Target, a CRM domain-containing protein from Pseudomonadota: MNPIEKKKLKAQAHPLKPVVMIGQSGLTPAVLKEINVALDAHELIKVKIRAERDERTVISEQICTETQAELVQSVGQVAVIYRKNPKK

Starting binder, a 113-residue nanobody: EVQLVESGGGVVQPGGSLRLSCVASRITSPILLMAWYRQTPGNQRDWLATINIRGRSAYADSVKGRFTVSRDNAKNTVYLQMNSLRPEDTALYYCRDNYYGYWGQGTLVTVSS

The two are predicted to dock like this:
């Protein structure tokens, strides 16, 4: 993702609310499925990760690996991720 | 059902080192997220470290700089290298598969003079 695309996505993400939350149960199969469904529907989503700062980085990298999404930004406990749906 | 077995615990002097292993079996996919916890009697399990499938790791402040988590995907094994051990590190150490939520049975580490 180039810097121009990333800046556009950050601006588009600003008004969004988190659609998925990761709590004490972690990045479970159910949560990963929810993330994939949300990415297909919306392409740009917010995921709230209830973990310490460094662990949030570890978890967000795992999410992007499994979903093939790109990390747009992290603000507090929220990761903004993007995956284009070519069928849209 | 995933089975996790910790090993490598034992008795060590303050300032010493131990390497713990967590072997996963009965898995149908790679271990995505593995974490280490420890527990003292009467207390909740404390998070120590998490490692993802690409090897990126994070640590609790209490062990940062002394403990290192690593993984060997070919062996379905996660390690915890513990250096500069202190009496307060005495605990039962658990690994946990944070994707499926399974826990191992634990391995005891005792740090005493």
């Amino acid at each position: 993702m180039n810097p121009i695309e990333k800046k556009k996505l950050k601006a588009q993400a600003h008004p969004l609310k988190p659609v998925v939350m990761i709590g004490q149960s972690g990045l479970t199969p159910a949560v990963l499925k929810e993330i994939n469904v949300a990415l297909d529907a919306h392409e740009l989503i917010k995921v709230k990760i209830r973990a310490e700062r460094d662990e949030r980085t570890v978890i967000s990298e795992q999410i992007c690996t499994e979903t093939q999404a790109e990390l747009v930004q992290s603000v507090g406990q929220v990761a903004v991720i993007y995956r284009k749906n070519p069928k849209k | 059902e995933v089975q996790l077995v910790e090993s490598g615990g034992g008795v060590v002097q303050p300032g010493g080192s131990l390497r713990l292993s967590c072997v996963a079996s009965r898995i149908t996919s790679p271990i995505l997220l593995m974490a280490w916890y420890r527990q003292t009697p009467g207390n909740q399990r404390d998070w120590l470290a998490t490692i993802n499938i690409r090897g990126r790791s994070a640590y609790a402040d209490s062990v940062k700089g002394r403990f290192t988590v690593s993984r060997d995907n070919a062996k379905n094994t996660v390690y915890l290298q513990m250096n500069s051990l202190r009496p307060e590190d005495t605990a039962l150490y658990y690994c946990r598969d944070n994707y499926y939520g399974y826990w191992g049975q634990g391995t005891l580490v005792t740090v005493s003079s």

The site comprised an acidic helical face of the target, from Asp54 to Glu66, and a neighbouring patch around its Leu27, Pro29 and Leu32. Residues are numbered sequentially along each chain, not by an antibody scheme. All structures and outcomes here were computed, and none came from an assay.

## Step 1: position 29

The first mutation put arginine in place of Ser29, a CDR1 residue with no stable target contact. This variant gained predicted affinity and became the baseline, the design on which further mutations were made. Arg29 formed a salt bridge with target Glu66, probably anchoring the loop to the acidic helix, and binder Asn98 gained a backbone hydrogen bond to target Leu27.

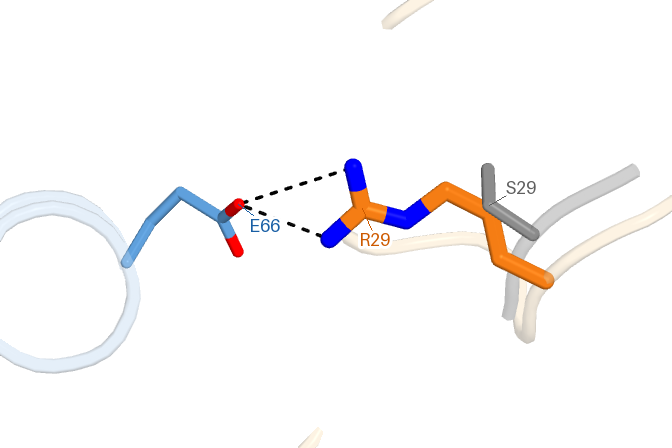
Arginine (orange) in place of Ser29 (gray), with target Glu66 (blue). Throughout, dashed lines are the polar contacts of just the one model drawn; only those that persist from model to model count as bonds in the text.

## Step 2: positions 32 and 50

Tyrosine replaced binder Leu32, which lay against target Gln62 and Glu66, and alanine replaced Thr50, which hydrogen-bonded to target Glu55. Together, they appeared to disfavor modelled binding strongly. No reliable pose emerged; added bulk or the missing hydroxyl could have been responsible.

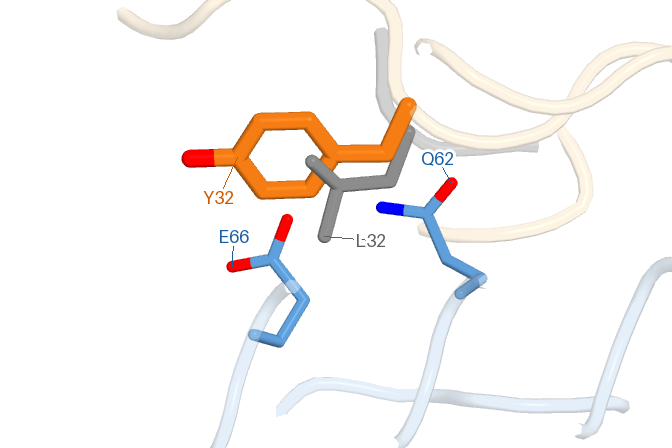
Tyrosine in place of Leu32, with target Gln62 and Glu66.

## Step 3: position 33

Threonine went in place of Leu33, which touched target Leu27 and Gln62. This made for a far worse predicted binder, with no dependable pose. A small polar side chain probably suited this partly hydrophobic spot poorly.

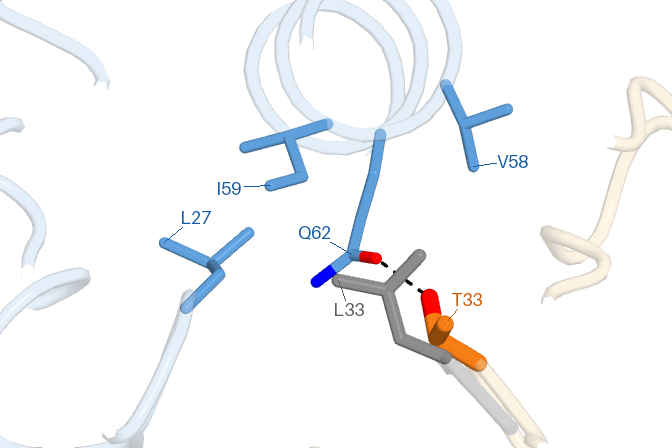
Threonine in place of Leu33, with target Leu27, Val58, Ile59 and Gln62.

## Step 4: positions 51 and 52

In CDR2, valine replaced Ile51, which grazed target Val58, and serine replaced Asn52, which hydrogen-bonded to the target's Glu61 and Val58 backbone. The computed change in binding was a large decrease. The binder could not be placed reliably. Serine may have been too short for those bonds, though neither mutation was tested alone.

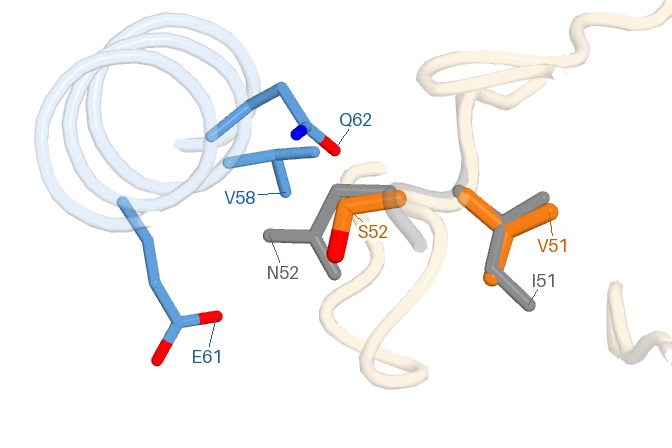
Serine and valine in place of Asn52 and Ile51, overlaid on the earlier pose, with target Val58, Glu61 and Gln62.

## Step 5: positions 56 and 100

Glutamine replaced Arg56, which lay along target Thr57 and Val58 and salt-bridged to Glu61, while serine replaced Tyr100, which rested on target Pro29. The variant lost predicted affinity. Gln56 only touched target Glu61, Ser100 made no lasting contact, and binder Asn52 lost its bond to Glu61. Either the lost charge or the lost ring could have mattered.

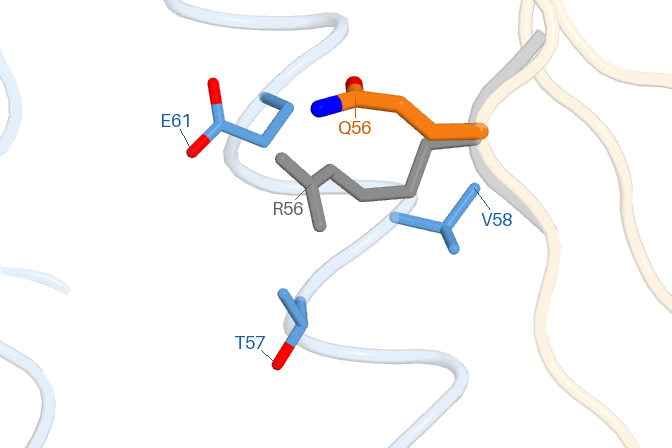
Glutamine in place of Arg56, with target Thr57, Val58 and Glu61.

## Step 6: positions 32 and 53

Proline replaced binder Leu32, which contacted target Gln62 and Glu66, and glutamine replaced Ile53, which held Gln62 through packing and a backbone hydrogen bond. The pair appeared to disfavor computed binding heavily. The binder adopted a different pose in which neither new residue steadily engaged the target, and this step could not separate their effects.

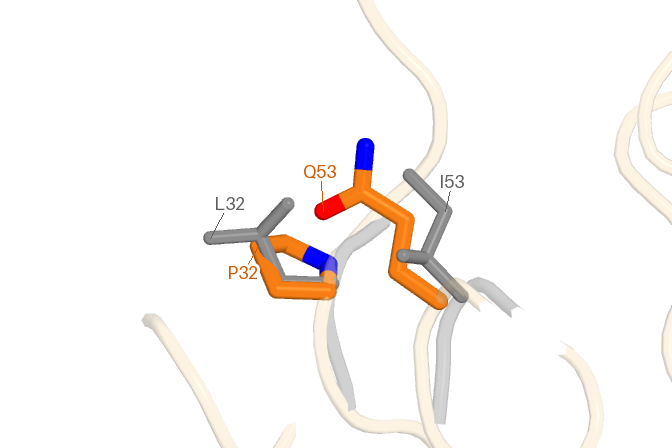
Proline and glutamine in place of Leu32 and Ile53, with the old binder overlaid on the new pose.

## Step 7: position 54

Phenylalanine went in place of Arg54, which leaned on target Glu61 and Thr65. The result was a much worse predicted binder, without a trustworthy pose. A nonpolar ring was probably a poor substitute for a flexible cation beside this acidic helix.

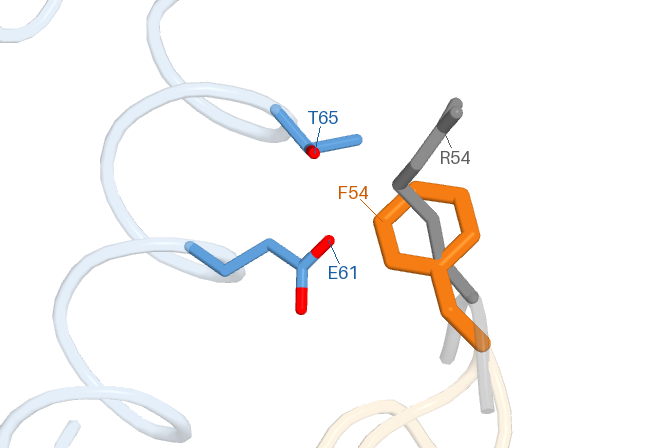
Phenylalanine in place of Arg54, with target Glu61 and Thr65.

## Step 8: position 33

Proline replaced Leu33, the neighbour of target Leu27 and Gln62. Predicted binding decreased. Pro33 kept the Gln62 contact but no longer reached Leu27, and binder Leu32 lost its packing, suggesting that position 33 needed a longer hydrophobic side chain.

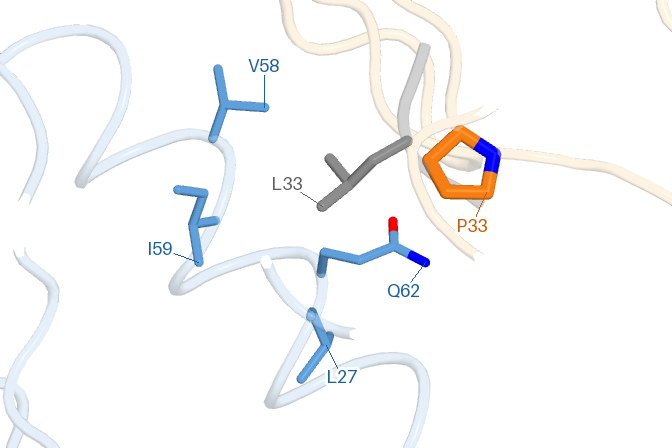
Proline in place of Leu33, with target Leu27, Val58, Ile59 and Gln62.

## Step 9: position 32

Arginine went in place of binder Leu32, which sat against target Gln62 and Glu66. The variant lost much of its predicted affinity. The pose changed, leaving Arg32 without a stable partner. Despite the acidic surface nearby, there may have been too little room for arginine.

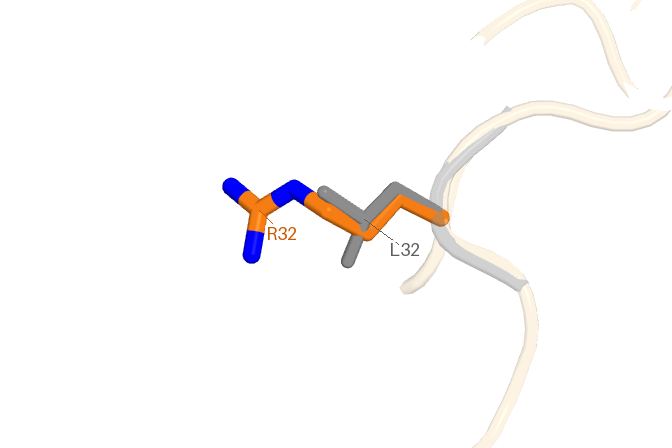
Arginine in place of Leu32, with the old binder overlaid on the new pose.

## Step 10: positions 52 and 100

Lysine replaced Asn52, which hydrogen-bonded to target Val58 and Glu61, and leucine replaced Tyr100, which covered target Pro29. Jointly, they appeared to weaken modelled binding greatly. No convincing pose was found. Lysine probably could not reproduce the amide's close hydrogen bonds, but Leu100 may also have contributed.

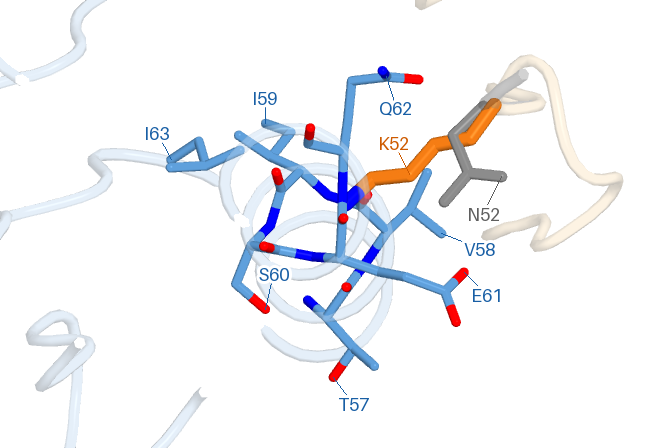
Lysine in place of Asn52, overlaid on the earlier pose, with target Thr57 through Ile63.

## Step 11: position 57

Tyrosine went in place of Ser57, which only brushed target Val58. This made for a worse predicted binder. Tyr57 engaged Val58 no better, while binder Arg54 lost contact with target Glu61 and binder Asn98 lost its bond to target Leu27. The local contacts did not explain these losses.

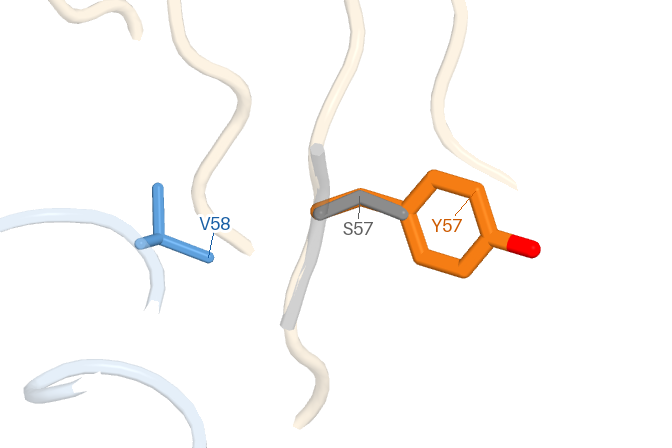
Tyrosine in place of Ser57, with target Val58.

## Step 12: position 32

Proline alone replaced binder Leu32, beside target Gln62 and Glu66. Computed binding increased, and this became the baseline. Pro32 packed against Gln62, while binder Arg54 lost its packing on target Glu61 and Thr65, so contacts did not explain the gain. Proline may have stiffened CDR1 in a useful shape. The result also implicated Gln53, at least alongside proline, in the loss at step 6.

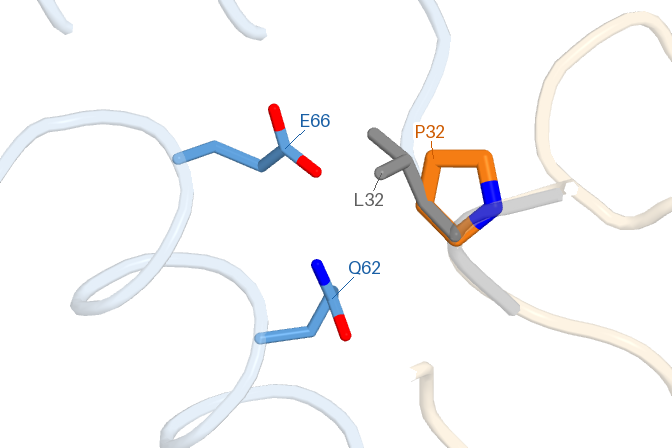
Proline in place of Leu32, with target Gln62 and Glu66.

## Step 13: position 100

Aspartate went in place of Tyr100, the CDR3 residue resting on target Pro29. The variant's predicted affinity fell sharply. Asp100 scarcely reached Pro29. Aromatic rings stack well on proline, and a short carboxylate probably offered no equivalent surface.

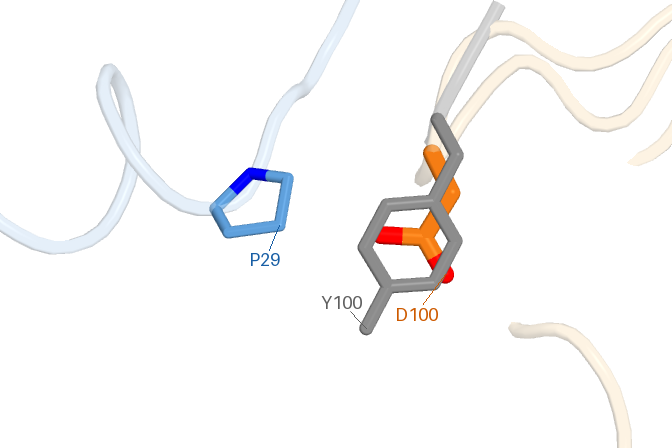
Aspartate in place of Tyr100, with target Pro29.

## Step 14: positions 51 and 56

Leucine replaced Ile51, which skimmed target Val58, and tyrosine replaced Arg56, which spanned target Thr57, Val58 and Glu61. Taken together, they appeared to disfavor predicted binding. Leu51 stayed peripheral, and Tyr56 touched Val58 and Glu61 but lost Thr57 and the salt bridge. Binder Arg54 bridged to Glu61 instead, apparently without fully compensating.

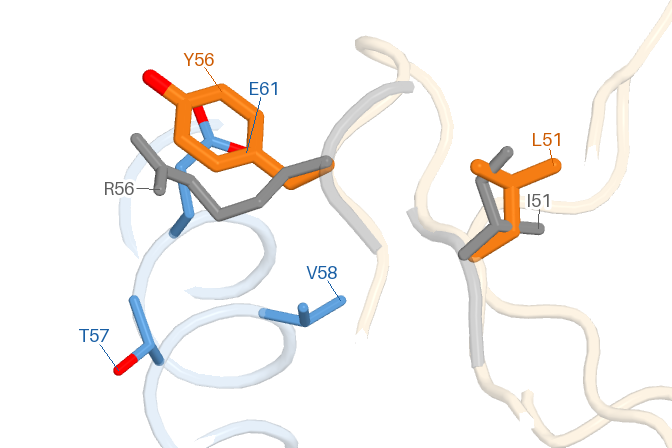
Tyrosine and leucine in place of Arg56 and Ile51, with target Thr57, Val58 and Glu61.

## Step 15: positions 33 and 53

Isoleucine replaced Leu33, which touched target Leu27 and Gln62, and threonine replaced Ile53, whose backbone bonded to that same Gln62. The pair made for a better predicted binder and became the baseline. Both kept those contacts; Ile33 also reached target Ile59, and Thr53 added a side-chain hydrogen bond to Gln62. Either addition could have outweighed the packing that binder Trp47 and Thr50 lost on target Glu55.

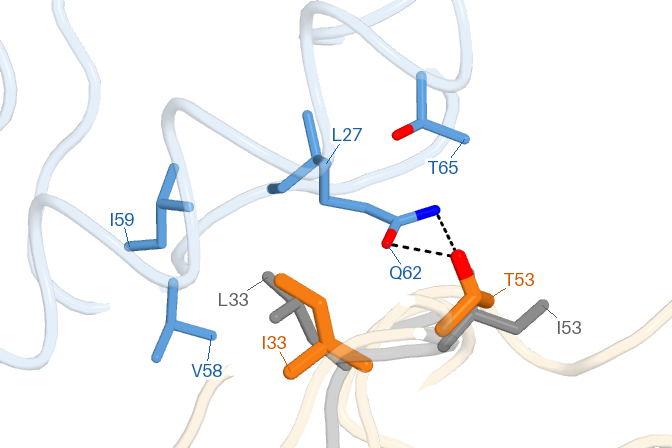
Isoleucine and threonine in place of Leu33 and Ile53, with target Leu27, Ile59 and Gln62.

## Step 16: positions 54 and 56

Tyrosine replaced Arg54, which again touched target Glu61, and lysine replaced Arg56, that glutamate's salt-bridge partner. The predicted change was a steep drop in binding. Tyr54 hydrogen-bonded to target Thr65. Lys56 kept arginine's packing but not its salt bridge, suggesting that charge alone was insufficient there.

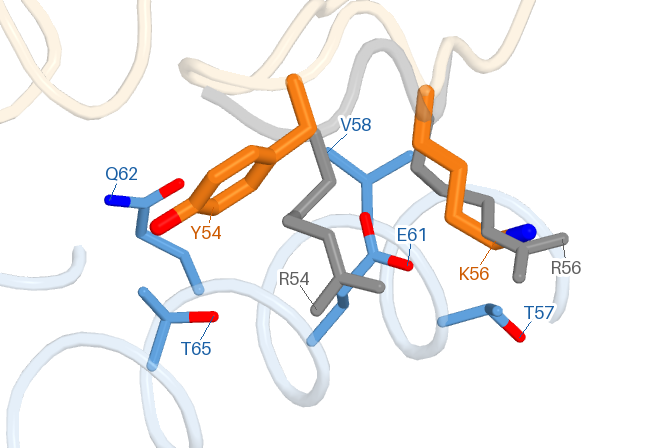
Lysine and tyrosine in place of Arg56 and Arg54, with target Thr57, Val58, Glu61 and Thr65.

## Step 17: position 54

Tyrosine alone went in place of Arg54, next to target Glu61. The variant lost predicted affinity. Tyr54 packed against target Glu61 and Thr65 and hydrogen-bonded to the latter, so the cost may have been the missing positive charge. The larger drop in step 16 suggested that Lys56 had done further harm.

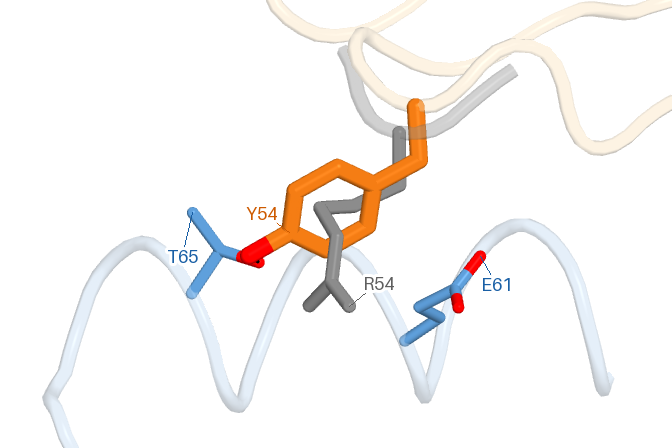
Tyrosine in place of Arg54, with target Glu61 and Thr65.

## Step 18: positions 53 and 99

Arginine replaced Thr53, which bonded to target Gln62, and tryptophan replaced Tyr99, which lay across target Leu27, Thr28, Pro29 and Leu32. In combination, they appeared to disfavor modelled binding strongly. Arg53 gained a salt bridge to target Glu66 but held Gln62 only through its backbone, and Trp99 traded target Thr28 for Glu66. Either larger side chain may have spoiled a close fit.

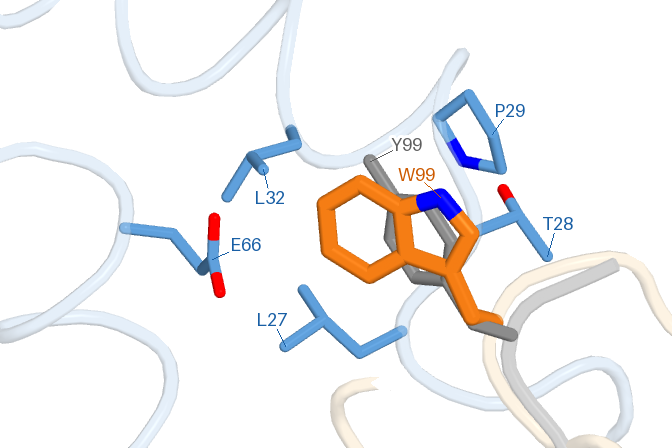
Tryptophan in place of Tyr99, with target Leu27, Thr28, Pro29, Leu32 and Glu66.

## Step 19: position 99

Serine went in place of Tyr99, which covered the target patch around Leu27 and Pro29. This made for a far worse predicted binder. Ser99 made only glancing contacts, probably leaving that hydrophobic surface exposed.

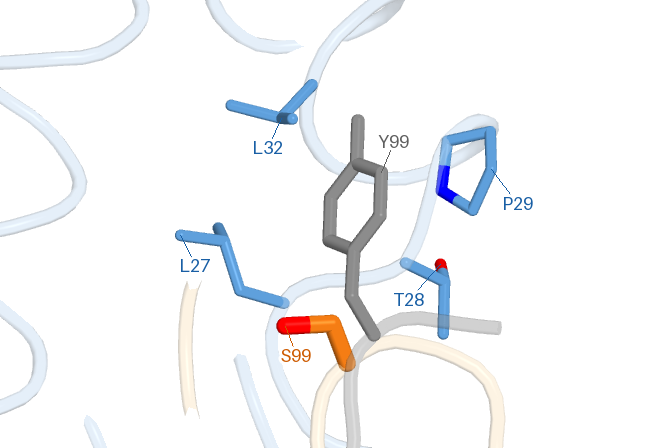
Serine in place of Tyr99, with target Leu27, Thr28, Pro29 and Leu32.

## Final design

The best design came from step 15, carried Arg29, Pro32, Ile33 and Thr53, and was predicted to bind far better than the start: EVQLVESGGGVVQPGGSLRLSCVASRITRPIPIMAWYRQTPGNQRDWLATINTRGRSAYADSVKGRFTVSRDNAKNTVYLQMNSLRPEDTALYYCRDNYYGYWGQGTLVTVSS

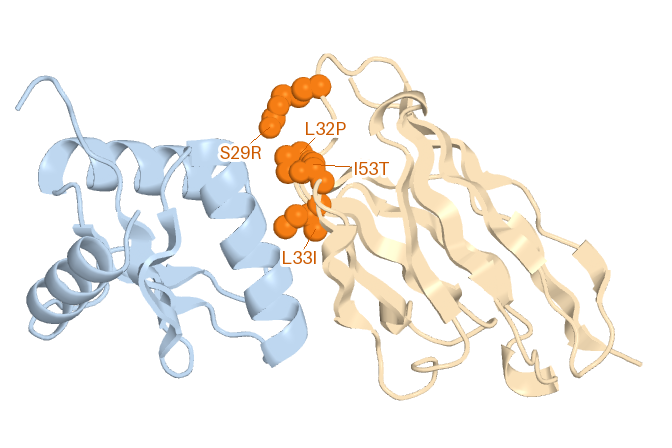
The final complex, with the target pale blue, the binder pale orange and the mutated side chains as orange spheres.

## What the target wanted

Along the target's acidic helix, the predictions favored binder arginines at 29, facing Glu66, and at 54 and 56, beside Glu61. Around target Gln62 they favored compact binder residues: proline at 32, a branched hydrophobic side chain at 33, and hydrogen-bonding Asn52 and Thr53, although 52 and 53 were only changed in pairs. On the target's Leu27 and Pro29 patch, they favored keeping binder Tyr99 and Tyr100.

They disfavored arginine at binder position 32, threonine or proline at 33, aromatic rings at 54, tyrosine at 57, and small polar residues at 99 or 100. Every pair that removed Asn52 or Arg56 also lowered predicted binding.